# Exploring a nanobody interface with Leptospiraceae LA_4332

The nanobody covers a surface of the Leptospiraceae nucleoid-associated protein LA_4332 where β-strands lie beside helices. The strands offer an exposed backbone edge, valines and threonines, while the helices contribute several charged side chains.

Target sequence: MFDKIKNFSEILSNMGSFREKMEEVKKRIASIRVVGDAGAGMVTVTASGEGQITNVFINKQLFDADDNKMLEDLVMAATNDALKKAKEATAYEFQSASGGLDFSEISKMFGGKFG

Starting nanobody: EVQLVESGGGLVQAGDSLRLSCTASGRSISRSAMAWFRQAPGKEREFVSVIMTINGLADYADSVRGRFSISADSAKNTVYLQMNSLKPEDTAVYYCAVKLSDYIIKSDPEKTMEHWGQGTQVTVSS

Structure prediction before any mutation:
Amino acid sequence: MFDKIKNFSEILSNMGSFREKMEEVKKRIASIRVVGDAGAGMVTVTASGEGQITNVFINKQLFDADDNKMLEDLVMAATNDALKKAKEATAYEFQSASGGLDFSEISKMFGGKFG
Amino acid sequence: EVQLVESGGGLVQAGDSLRLSCTASGRSISRSAMAWFRQAPGKEREFVSVIMTINGLADYADSVRGRFSISADSAKNTVYLQMNSLKPEDTAVYYCAVKLSDYIIKSDPEKTMEHWGQGTQVTVSS
């Protein structure tokens, strides 16, 4: 009886510490900024680590070309590039934060669902 | 191997302006995050400014916003820090840093930097 209460208290304490560390990781990820580009920088798209687009730049020369299809294609390409880089940067930073969090133990608990 | 060389430091009076330069060699900075940090005597190194060289997006520490301006010239492989309205509190060794990949972490920009310069001294007398 007492050992079960003691073990339950340790589980709750570990969940509290885990939640706090996860909030730190979420803040760090939200502060990630990536730049995707297409057309050798003619279109750039900035995204956060959470996948929010925070800036779009389109070179004026693309409007002078008067080619809506090319502009649309470049915007799509730059956006997809930004989203890919955001996913990669987020994954890298999440894995790097494992030094302060035991994600391998959590992964074992969930059968590798995180990895 | 990327190497960064800062220049333009010196002794100036409060209210003066100074322009720092950081020239990279070994790699192009055209798709990089370039940053300035500073370390005052007895203090931890602190973030000053960053620029994403591909599109010129910049950010600043609150203590220098409106006084300092960061810019990049990718053709010269160089980043600049224009420091206006200098104060004695700006006295520090200024370090240039680079992250060669296309992202930064705004909450902890120092740890994301991959290569560092040797630093240049800026001293602002009152």

All structures and effects described here come from computational prediction and assessment of the interface, not from measurement. Residues are numbered sequentially along each chain, without an antibody numbering scheme. Every mutation is in the binder, and each trial is compared with the reference, the best design so far.

## 1. Y103L and I105P

With Y103L and I105P in CDR3, computed binding goes down sharply. In the reference, binder Tyr103 lies against target Val34, Ala89 and Glu93, hydrogen bonding to the last, while binder Ile105 touches target Arg28 and Glu93. Leucine cannot make that hydrogen bond and proline restricts the backbone. Either could matter, but the variant has no reliable placement.

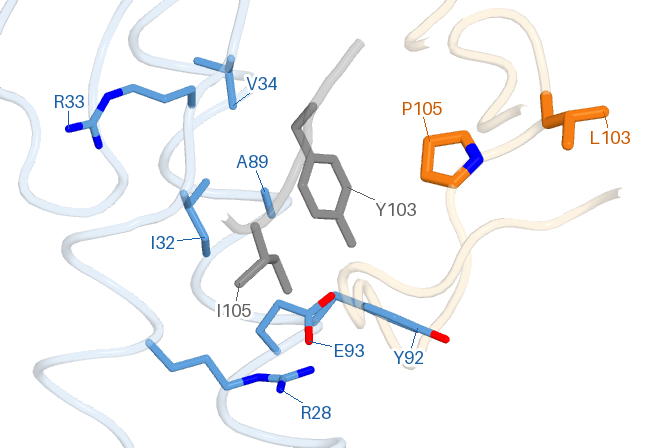
Y103L and I105P overlaid on the reference pose, with old side chains gray, new ones orange and target residues, including Arg28, Val34 and Glu93, blue. Only one of the repeated predictions is pictured each time, with dashes for its possible hydrogen bonds; the text follows the consensus of the predictions, so the two can differ.

## 2. Y103D, I104G, K106I and S107V

The CDR3 mutations Y103D, I104G, K106I and S107V are expected to reduce affinity. Binder Ile104 and Lys106 normally pair through their backbones with target Arg33 and Ser31, and binder Ser107 also hydrogen bonds to that serine. The new contacts are uncertain, but glycine may loosen the pairing, valine lacks a hydroxyl, and aspartate gives up the aromatic ring.

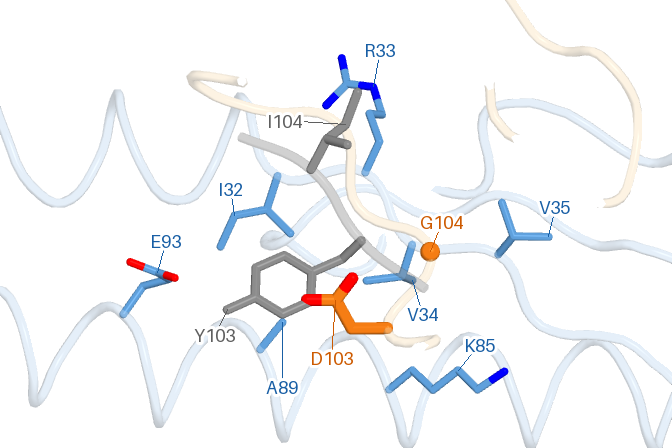
Y103D and I104G overlaid on the reference pose near target Arg33, Val34, Ala89 and Glu93.

## 3. R31N, N55Y, Y103F and K106L

Combining R31N, N55Y, Y103F and K106L gives a much poorer predicted binder. The mutations remove the charge that pairs CDR1 Arg31 with target Asp37, the amide linking CDR2 Asn55 to target Thr44, and the hydroxyl that reaches target Glu93. These polar losses may add up, although no trustworthy pose confirms this.

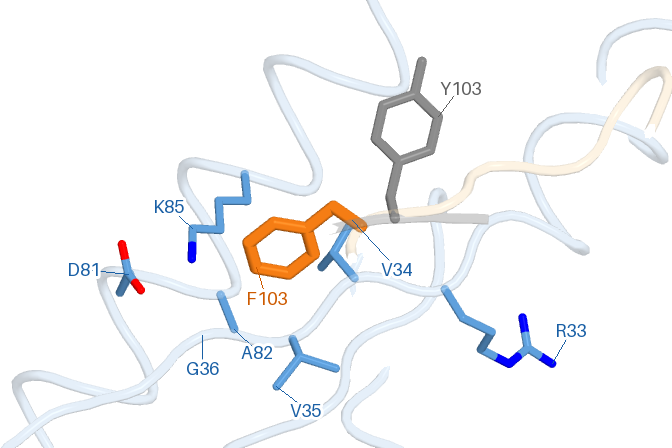
Y103F overlaid on the reference pose, with target Val34, Val35 and Lys85.

## 4. M52N and L57P

M52N and L57P in CDR2 make the nanobody less likely to bind, by the model. Binder Met52 rests against target Val35, and binder Leu57 against target Thr46. The variant's position is unclear, but a short polar asparagine plausibly covers valine poorly, and proline may distort CDR2.

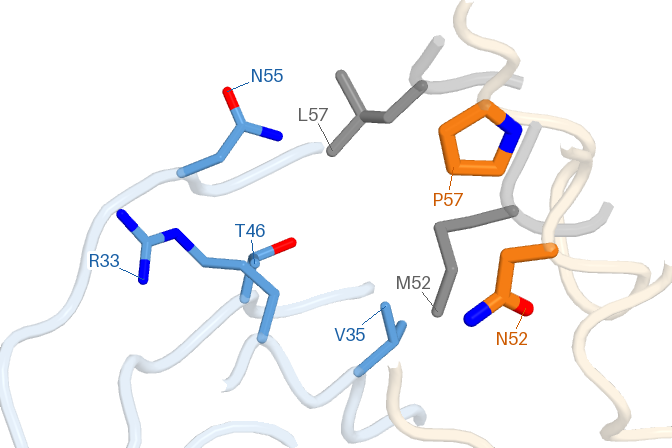
M52N and L57P with target Arg33, Val35, Thr46 and Asn55.

## 5. L57F and I104V

Computed binding goes down with L57F and I104V. The first puts a bulky ring where leucine meets target Thr46, and the second shortens a residue whose backbone pairs with target Arg33. Valine could keep that pairing, and without a dependable pose the contacts do not explain the loss.

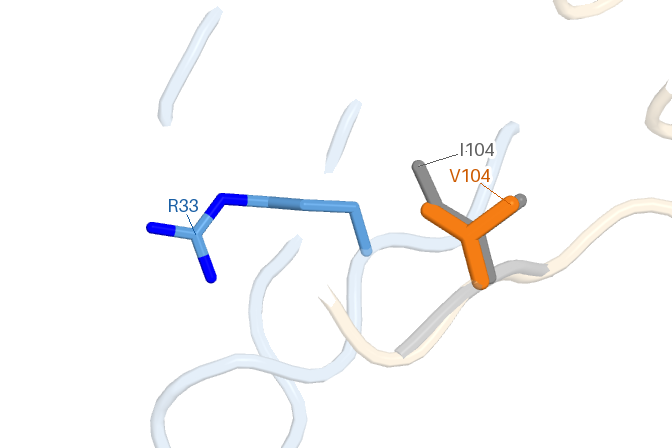
I104V beside target Arg33.

## 6. N55Q

N55Q alone is expected to reduce affinity. Binder Asn55 sits against target Thr44 and hydrogen bonds to it. Glutamine carries the same amide one carbon farther out. Its contacts are unresolved, but the result suggests that reach matters here as well as chemistry.

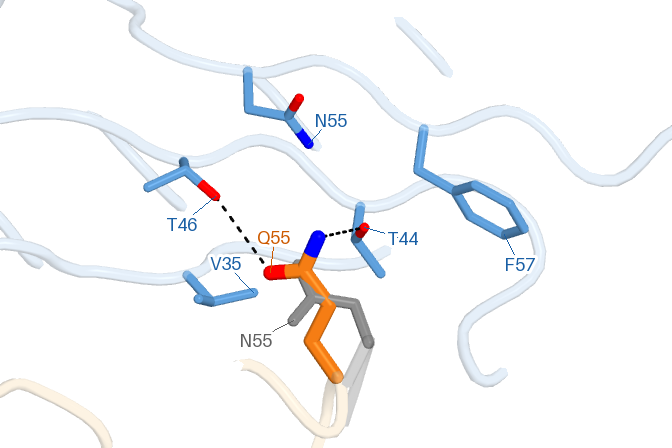
Binder mutation N55Q with target Thr44, Thr46 and Phe57.

## 7. L57F and Y103H

Pairing L57F with Y103H yields a poorer predicted binder. Histidine is smaller and more polar than tyrosine, so it may fill the space by target Val34 and Ala89 less well. The model cannot place this variant firmly, and the new phenylalanine could also be responsible.

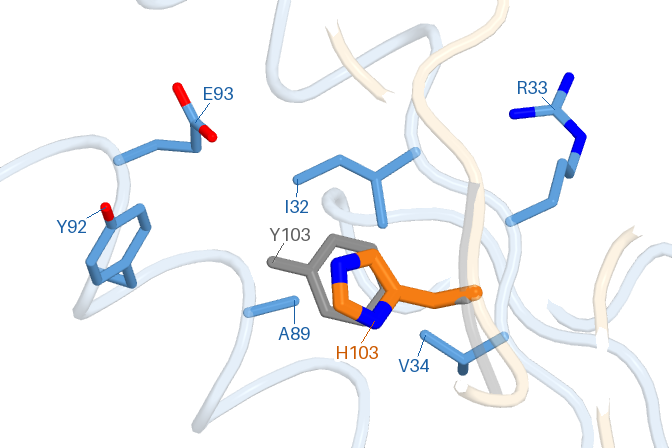
Y103H with target Val34, Ala89, Tyr92 and Glu93.

## 8. L57F and D102F

With L57F and D102F, the model finds binding less likely. CDR3 Asp102 pairs with the backbone of target Val35 and forms a salt bridge with target Lys85. Phenylalanine trades that charge for bulk, with uncertain contacts. L57F recurs from trials 5 and 7, which makes it a suspect without isolating its effect.

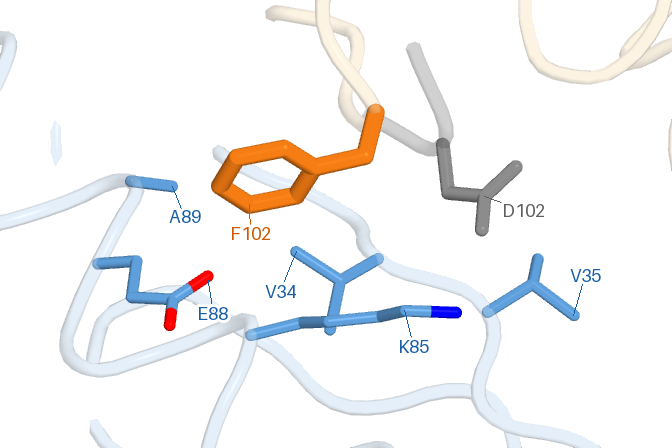
D102F with target Val35, Lys85 and Glu88.

## 9. D102P and K106P

D102P and K106P lower computed binding. Both original residues make main-chain hydrogen bonds, to target Val35 and Ser31 respectively. Proline has no backbone NH and fits strand pairing poorly, a likely explanation even though no clear pose emerges.

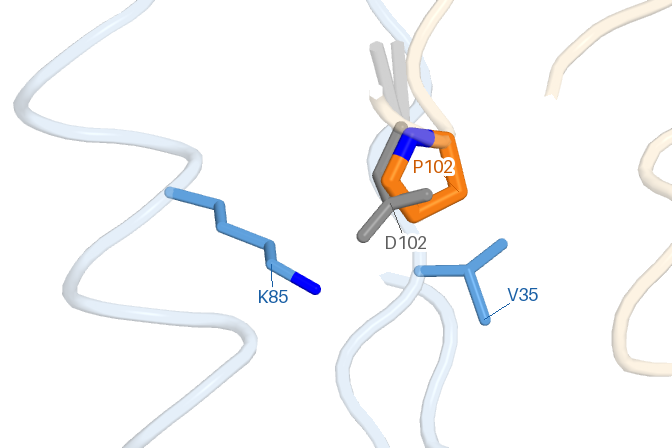
D102P with target Val35 and Lys85.

## 10. D102Y, I104F, I105H and K106D

Together, D102Y, I104F, I105H and K106D are expected to reduce affinity greatly. This stretch of CDR3 follows the target from Val35 to Ser31. New rings and a reversed charge could upset its alignment, outweighing any relief of repulsion between binder Lys106 and target Arg33. The resulting arrangement is uncertain.

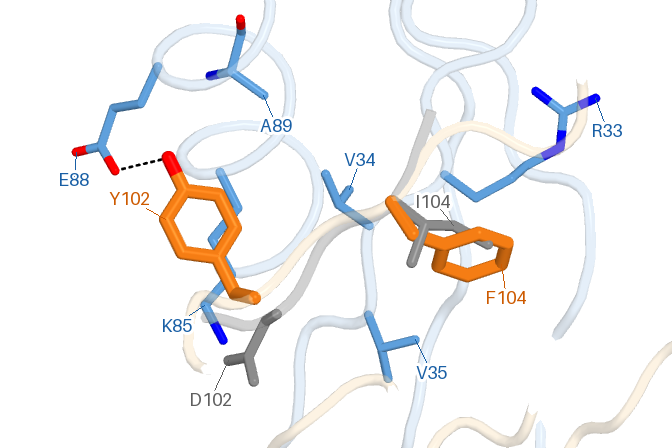
D102Y and I104F with target Arg33, Val35 and Lys85.

## 11. I104L

I104L gives a better predicted binder and becomes the reference. Leucine keeps the backbone hydrogen bonding to target Arg33. Elsewhere, like charges draw closer: binder Asp102 to target Asp37, and binder Lys111 to target Arg28. These contacts do not explain the gain. Moving the side-chain branch away from the backbone may simply let the loop settle more easily.

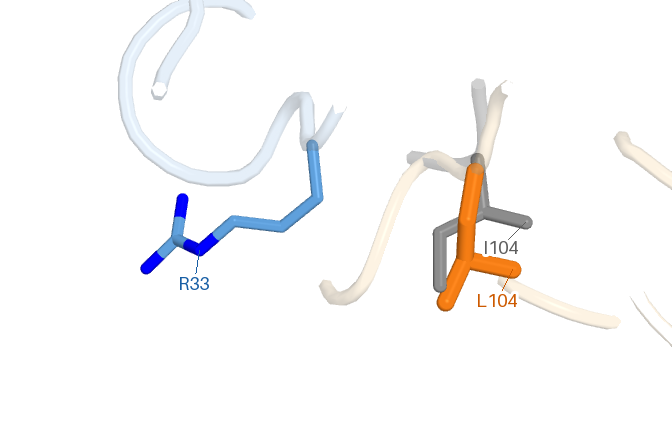
I104L beside target Arg33.

## 12. R31F, D102E, I105K and K111R

Computed binding falls steeply when R31F, D102E, I105K and K111R are added. Phenylalanine cannot replace the salt bridge from binder Arg31 to target Asp37, and glutamate lengthens the partner of target Lys85. Binder positions 105 and 111, both near target Arg28 in the reference, now both carry positive charge. Poorer charge matching is plausible, though the pose is unreliable.

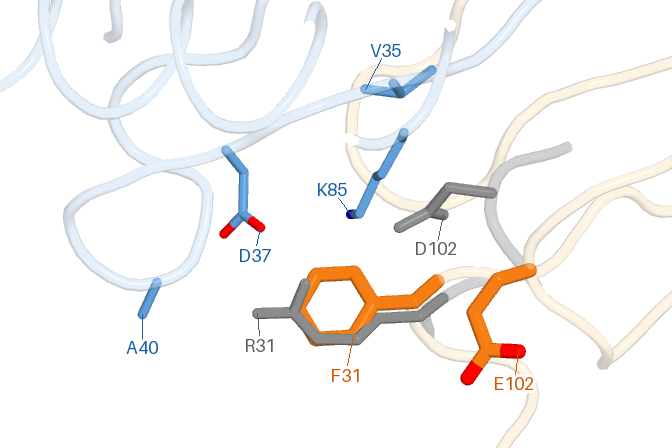
D102E and R31F overlaid on the reference pose near target Val35, Asp37 and Lys85.

## 13. M52F and L57Q

M52F and L57Q are expected to enhance affinity greatly, and both join I104L in the reference. Where methionine touched target Val35, binder Phe52 also reaches target Arg33. Binder Gln57 keeps the contact that leucine has by now made with target Asn55 and adds a hydrogen bond to target Thr46. Binder Asp102 also no longer sits close to target Asp37. Broader packing and a polar partner for threonine may both help, but their shares cannot be separated.

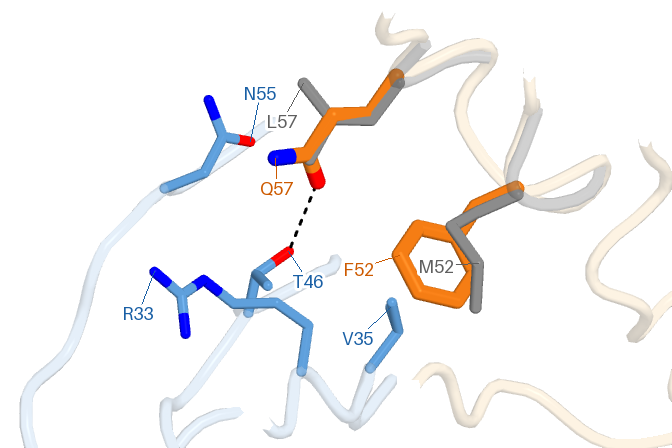
L57Q and M52F with target Arg33, Val35, Thr46 and Asn55.

## 14. F52L and S107T

F52L with S107T is far less likely to bind, by the model. Leucine removes the ring spanning target Arg33 and Val35. Threonine retains a hydroxyl, but its extra methyl could disturb the hydrogen bonds to target Ser31. With no settled pose, either explanation remains open.

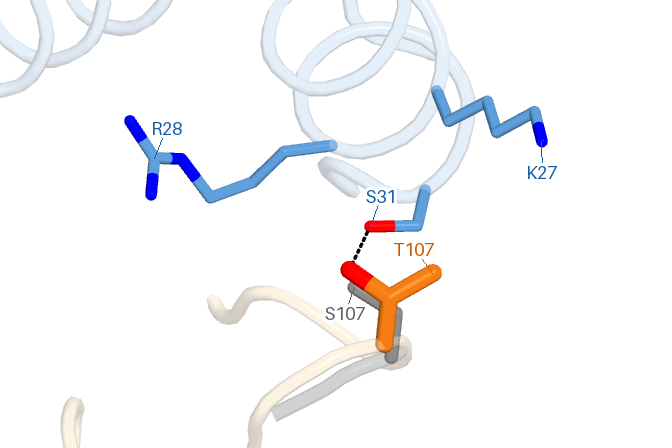
S107T with target Lys27, Arg28 and Ser31.

## 15. A33T, D102L, D108E and K111Q

With A33T, D102L, D108E and K111Q, computed binding goes up, and all are kept. In the preceding reference, binder Asp102 and Asp108 have already lost their salt bridges, so replacing them may cost little. Binder Leu102 preserves backbone pairing and packing with target Val35, and the longer Glu108 of the binder reaches target Arg28. Binder positions 33 (CDR1) and 111 (CDR3) make no lasting contact before or after, while binder Ile54 loses touch with target Val35. The gain belongs to the set as a whole.

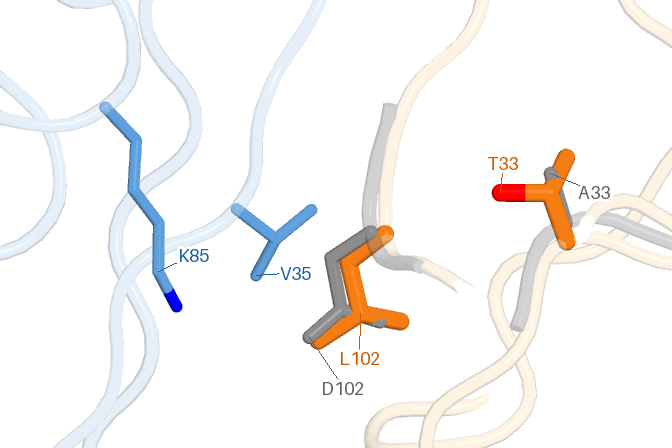
D102L and A33T with target Val35 and Lys85.

## The resulting design and what the target favors

The best design carries A33T, M52F, L57Q, D102L, I104L, D108E and K111Q. It is a far better predicted binder than the starting nanobody, and its interface is modelled with confidence.

Final sequence: EVQLVESGGGLVQAGDSLRLSCTASGRSISRSTMAWFRQAPGKEREFVSVIFTINGQADYADSVRGRFSISADSAKNTVYLQMNSLKPEDTAVYYCAVKLSLYLIKSEPEQTMEHWGQGTQVTVSS

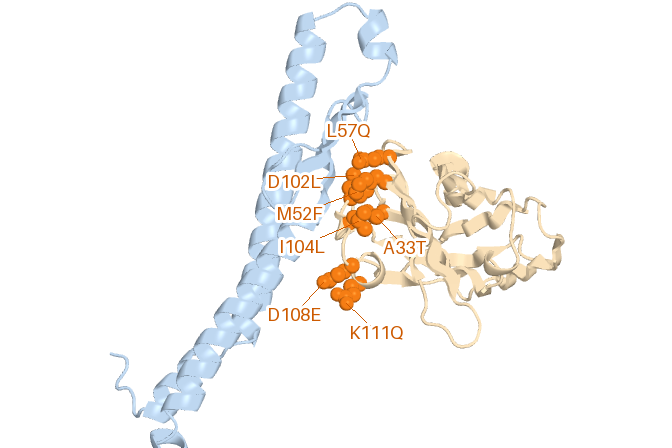
The whole final complex, with the target pale blue, the binder pale orange and side chains that differ from the start as orange spheres.

The predictions favor a CDR3 whose backbone at positions 102, 104 and 106 pairs with target Val35, Arg33 and Ser31. Leucine suits binder position 104 and is accommodated at 102. Around them, binder Tyr103 lies against target Ile32 and Ala89, the small binder Ser107 hydrogen bonds to target Ser31, and binder Glu108 meets target Arg28.

In CDR2, they favor an aromatic ring at 52 over target Arg33 and Val35, a short amide at 55 for target Thr44, and glutamine at 57 for target Thr46. Binder Ile54 adds packing, and CDR1 Arg31 supplies a positive partner for target Asp37.

The predictions disfavor lengthening binder Asn55 to glutamine. Proline or glycine in the contacting segments, phenylalanine at binder position 57, and replacements of binder Arg31, Tyr103, Ile105, Lys106 or Ser107 also look best avoided, although that evidence comes only from combined mutations.